Student: The target is a DUF1488 domain-containing protein from Burkholderiaceae.

Target sequence: MEVPDRAPAVSPDGRAVVFKLSARGRDVEGAVARAALEEHFWLPPDADAARTLKTFENGRNRIVAVAQRKLLARPDEPLWLTVNDFLTR

Starting binder: SGGTDKELAELFLKDVDKFFEKFLKKNGKLEEKDVKRWMAAAGAEFMEKYGLSSDEMSSVFNLKKKEAFEIVKEARKKYQ

Tutor: Every structure and binding outcome here is computed, and none is measured.

Student: If M57L were made in the binder for the first trial, would binding suffer?

Tutor: Yes, predicted binding suffers. The binder's Met57, in helix 3, rests against the target's Trp42. Branched leucine may fit that ring less well than flexible methionine, but its placement is too uncertain to tell.

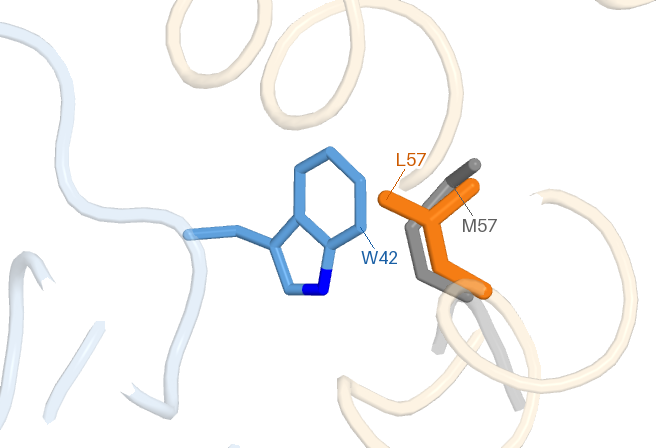
M57L beside target Trp42, with the old side chain gray, the new one orange and the target blue. These views use one predicted model apiece and draw its polar contacts as dashes; a bond that most other predictions lack is treated as absent in the text.

Student: Does E48D improve binding?

Tutor: Yes, predicted binding rises greatly, making this the incumbent. In binder helix 2, Glu48 forms salt bridges with target Arg51 and Lys54, while Asp48 keeps only the Arg51 bridge. The shorter acid may lose less freedom on binding, though the contacts alone don't explain the gain.

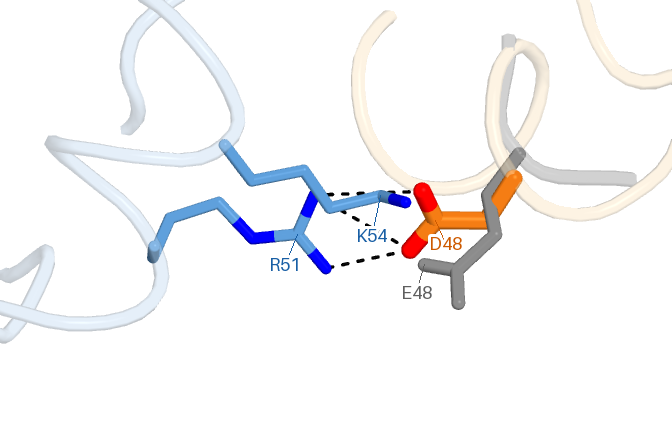
E48D with target Arg51 and Lys54.

Student: Does K36L undermine what the incumbent does well?

Tutor: Yes, it badly undermines predicted binding. Binder Lys36, in helix 2, pairs with target Glu39, whereas uncharged leucine finds no lasting partner. A new salt bridge from binder Arg37 to target Glu38 apparently cannot compensate.

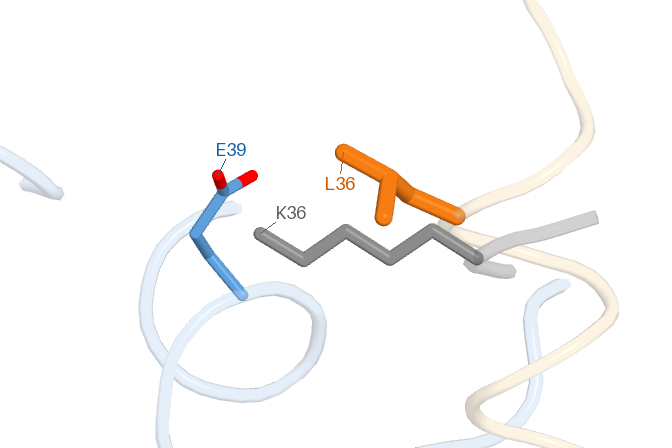
K36L with target Glu39.

Student: Assuming the S54F variant were built, would it beat the incumbent?

Tutor: Probably not; it is expected to fall far short. Binder Ser54, in helix 3, nestles against target Phe41 and hydrogen-bonds to its backbone, while its own backbone bonds to that of target Asn58. Phenylalanine cannot be placed reliably, but it lacks the hydroxyl and is probably too bulky.

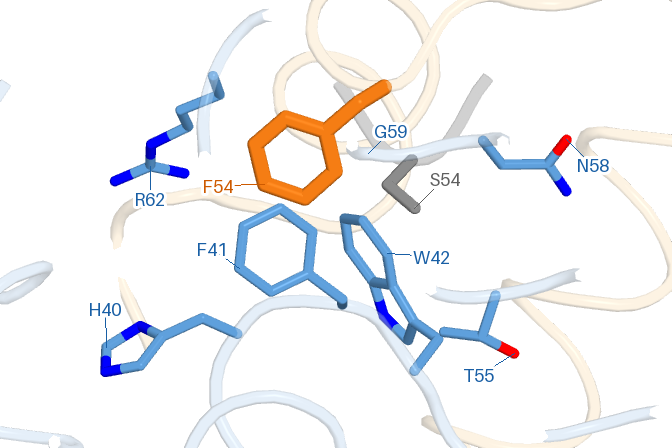
S54F with target residues including Phe41, Trp42 and Asn58.

Student: What verdict would you give E21V?

Tutor: Favourable; predicted binding goes up, and the mutation joins E48D in the incumbent. Neither side chain makes a lasting target contact from this site in binder helix 1. Binder Trp38 newly meets target Asp46, but any effect is indirect and its cause unclear.

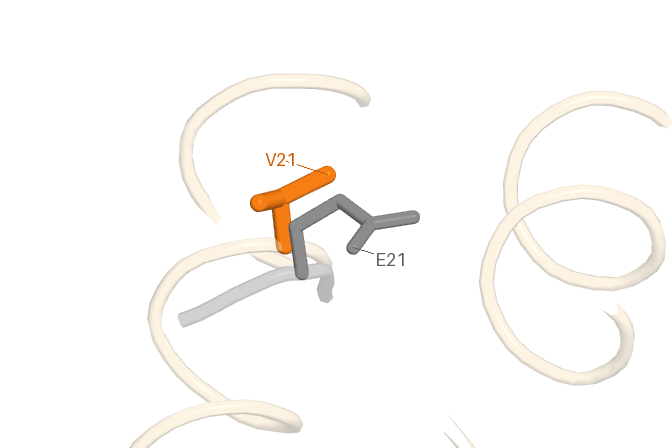
E21V, with no target residue close enough to draw.

Student: Does A41H improve complementarity at the interface?

Tutor: No, modelled binding worsens sharply. Like alanine, histidine touches target Pro44 from helix 2. However, binder Trp38 loses target Pro45 and Asp46, and binder Ala40 loses target Trp42, suggesting that the larger side chain props the surfaces apart.

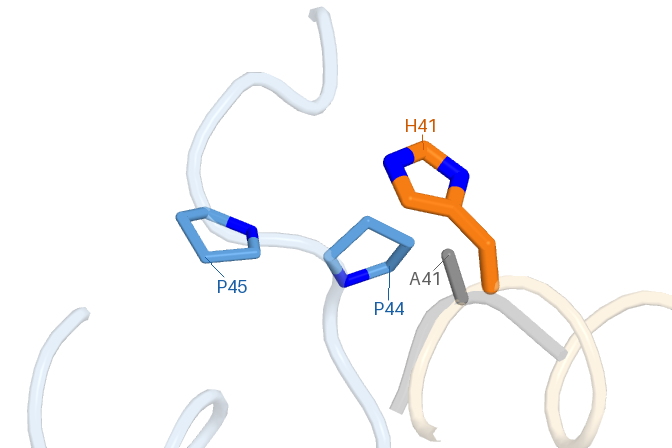
A41H with target Pro44 and Pro45.

Student: If A40E were made, would binding suffer?

Tutor: Yes, severely, according to the prediction. This helix 2 position still touches target Trp42, but binder Trp38 loses target Asp46 and binder Ala41 loses target Pro44. A long, charged side chain seems to fit poorly where a methyl group meets the ring.

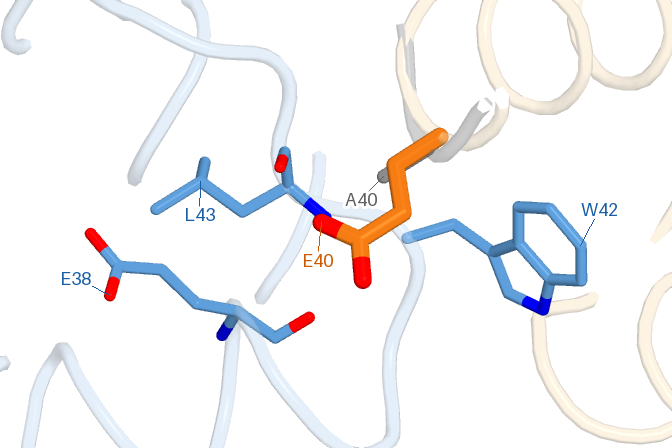
A40E with target Glu38, Trp42 and Leu43.

Student: Does M39V improve binding?

Tutor: No, it makes predicted binding far worse. Both side chains only graze target Trp42, and binder Trp38 loses target Asp46. That hardly explains so large a drop; valine's branching near the backbone may unsettle helix 2.

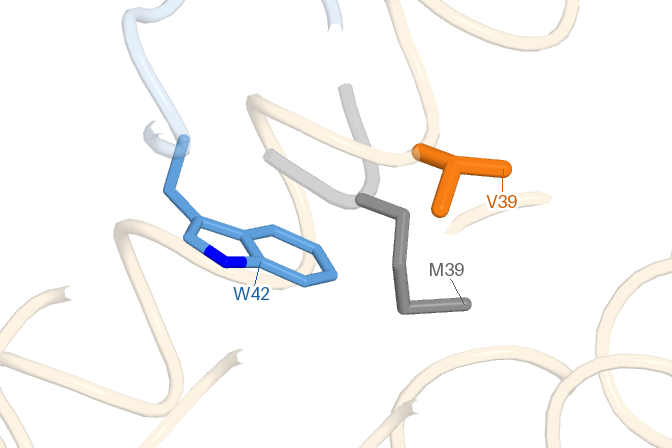
M39V with target Trp42.

Student: Does K36R undermine the incumbent?

Tutor: Yes, computed binding falls steeply. Arginine keeps the charge but only brushes target Glu39, losing lysine's salt bridge. Binder Trp38 and Ala41 also part from target Asp46 and Pro44, respectively. Shape therefore seems to matter alongside charge.

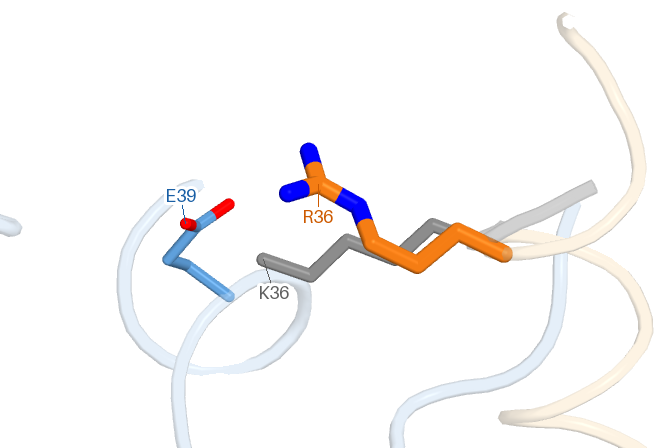
K36R with target Glu39.

Student: Would an S58D variant beat the incumbent?

Tutor: Most likely, yes; predicted binding improves, and the mutation is carried forward. In binder helix 3, Asp58 preserves serine's hydrogen bond to target Trp42 and adds a salt bridge to target Arg62. That pairing plausibly outweighs the lost contact between binder Trp38 and target Asp46.

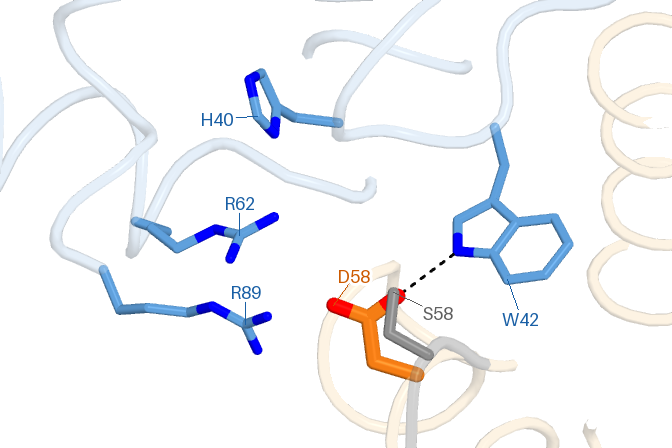
S58D with target His40, Trp42, Arg62 and Arg89.

Student: What is your verdict on M57I?

Tutor: Unfavourable; predicted binding goes down a long way. Isoleucine still lies against target Trp42, but binder Ser54 loses its hydrogen bond to target Phe41, and binder Asp55 its salt bridge to target Arg62. The branched side chain may shift how helix 3 sits.

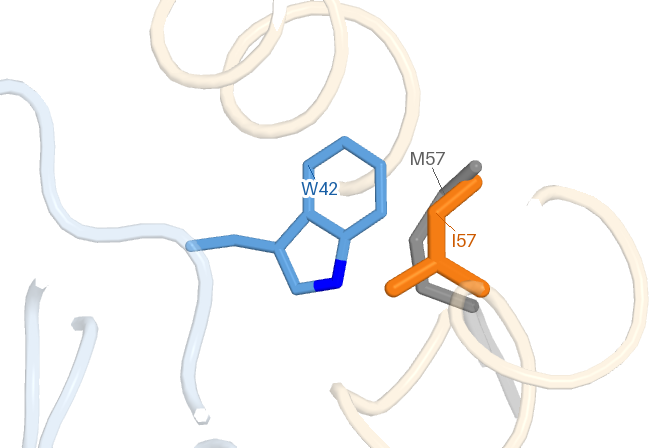
M57I with target Trp42.

Student: Does D58W improve complementarity?

Tutor: No, computed binding is essentially unchanged, so binder Asp58 stays. Tryptophan gives up the hydrogen bond to target Trp42 and the bridge to Arg62. Instead it lies against target His40, Trp42 and Arg89 and hydrogen-bonds to the His40 backbone, while binder Asp55 pairs with target Arg89. The gains and losses appear to cancel.

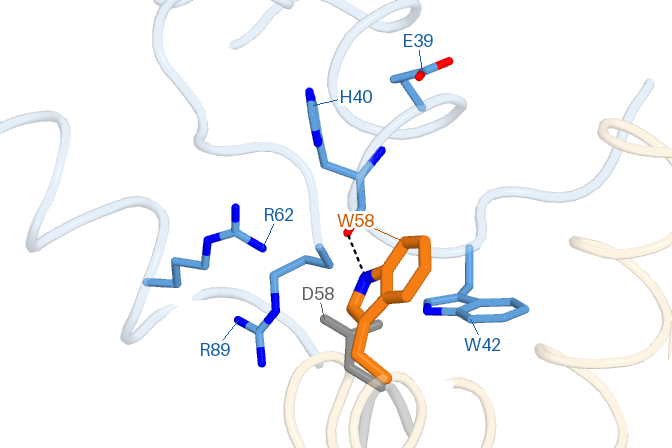
D58W with target Glu39, His40, Trp42, Arg62 and Arg89.

Student: Would binding suffer with S54E?

Tutor: Yes, it is predicted to suffer greatly. Glutamate touches target Phe41 and Asn58 but loses serine's hydrogen bonds to them. Binder Met47 also leaves target Asn58, and binder Asp55 and Asp58 lose their bridges to target Arg62. As with phenylalanine, size is a likely problem.

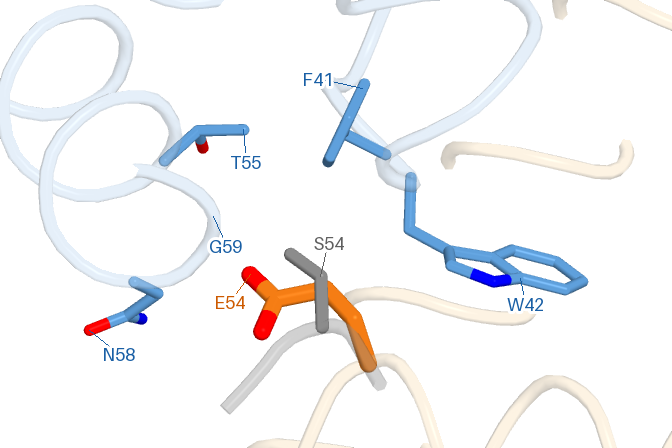
S54E with target Phe41, Trp42, Thr55, Asn58 and Gly59.

Student: Does A44Y improve binding?

Tutor: No, the prediction is roughly neutral, and the incumbent stands. From helix 2, tyrosine keeps alanine's contact with target Pro44 and also reaches target Arg51 and Lys54. That gain may be offset as binder Asp48 loses its bridge to Arg51 and binder Ser54 its hydrogen bond to target Phe41.

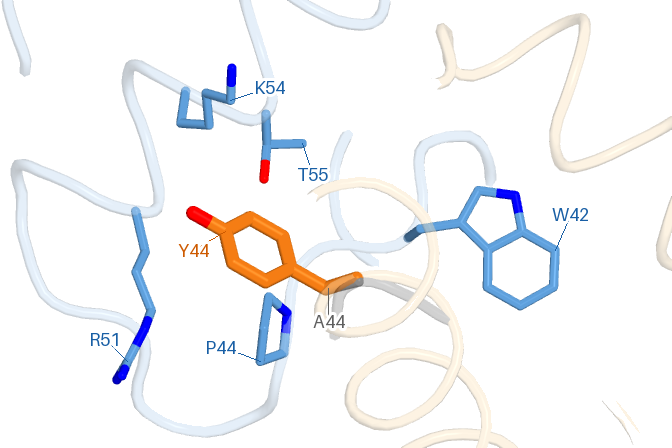
A44Y with target Trp42, Pro44, Arg51, Lys54 and Thr55.

Student: Does A44S undermine the incumbent?

Tutor: No, it keeps pace in predicted binding, without displacing it. Serine is close to alanine in size and still touches target Pro44, although binder Ser54 again loses its hydrogen bond to target Phe41. Position 44 seems tolerant.

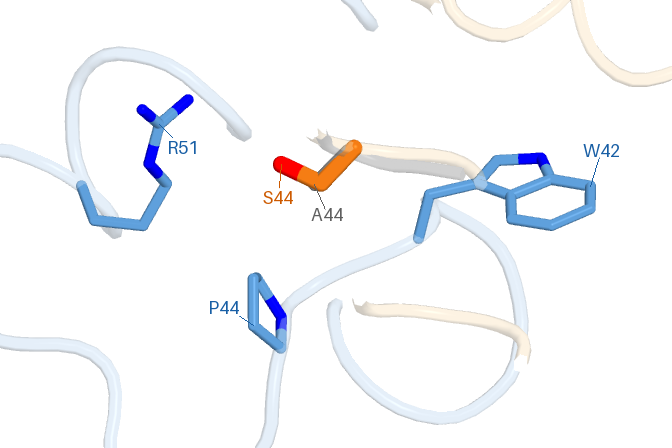
A44S with target Trp42, Pro44 and Arg51.

Student: If built, would A40G beat the incumbent?

Tutor: Probably not; its modelled binding falls short. Without alanine's methyl group, the position scarcely reaches target Trp42, and glycine may also loosen the helix. Together with the glutamate trial, this suggests a snug fit for alanine.

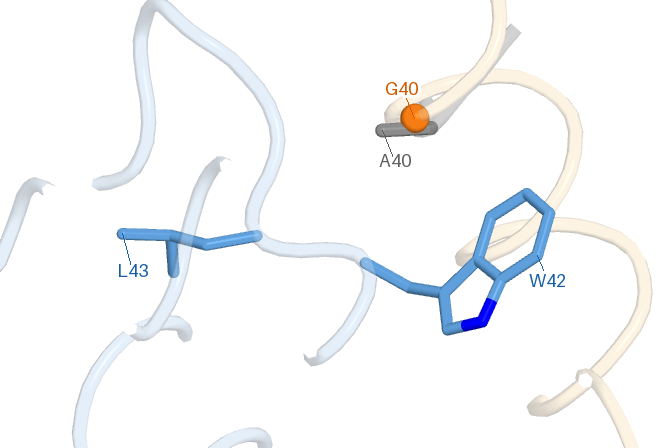
A40G with target Trp42 and Leu43.

Student: What verdict does M57N get?

Tutor: Unfavourable; predicted binding drops sharply. Asparagine's position is uncertain, so its contacts are unknown. Being short and polar, it probably cannot reproduce methionine's fit against target Trp42.

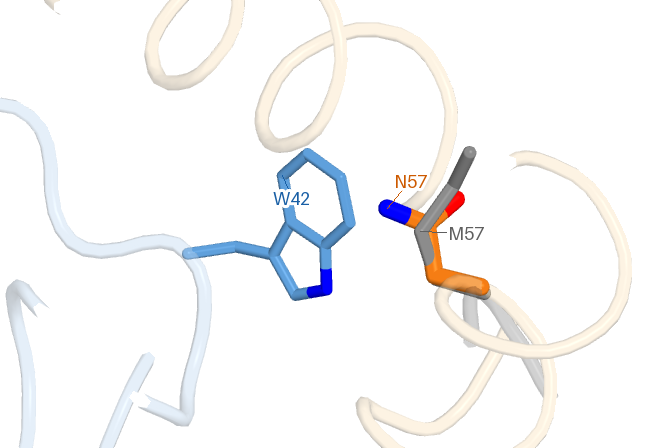
M57N with target Trp42.

Student: Which design is best overall?

Tutor: The one carrying E21V/E48D/S58D, which is predicted to bind far better than the start and has a confidently modelled interface.

Its sequence: SGGTDKELAELFLKDVDKFFVKFLKKNGKLEEKDVKRWMAAAGAEFMDKYGLSSDEMDSVFNLKKKEAFEIVKEARKKYQ

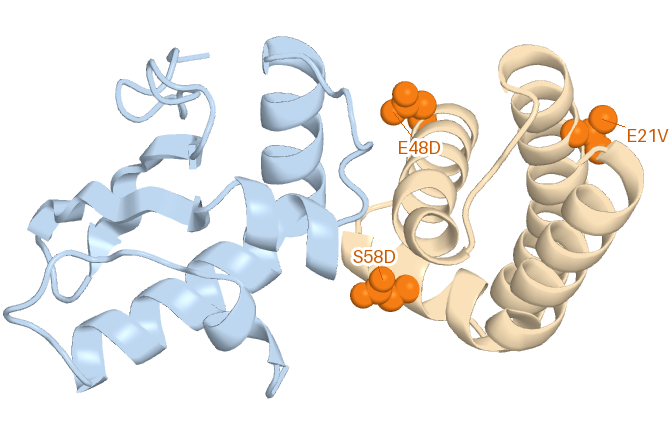
The whole final complex, with the target pale blue, the binder pale orange and the E21V/E48D/S58D side chains as orange spheres.

Student: What does this target want from a binder?

Tutor: The predictions favor a close, nonpolar fit around target Trp42, supplied by binder Ala40, Met47, Met57 and Phe61. Alanine at 40 and unbranched methionine at 57 outperform every replacement tried. Nearby, binder Ala41 and Ala44 meet target Pro44, binder Arg37 and Trp38 cover target Pro45, and the binder's small, polar Ser54 tucks against target Phe41 and Asn58.

Around that patch, they favor matched charges from the binder: Lys36 for target Glu39, Asp48 for target Arg51, and Asp55 and Asp58 for target Arg62. Away from the interface, they prefer valine to glutamate at binder position 21.

The binder tolerates tyrosine or serine at 44 and tryptophan at 58, with no predicted gain. The predictions argue against bulk at 40, 41 or 54, glycine at 40, valine at 39, branched or short polar residues at 57, and exchanging Lys36 for leucine or even arginine.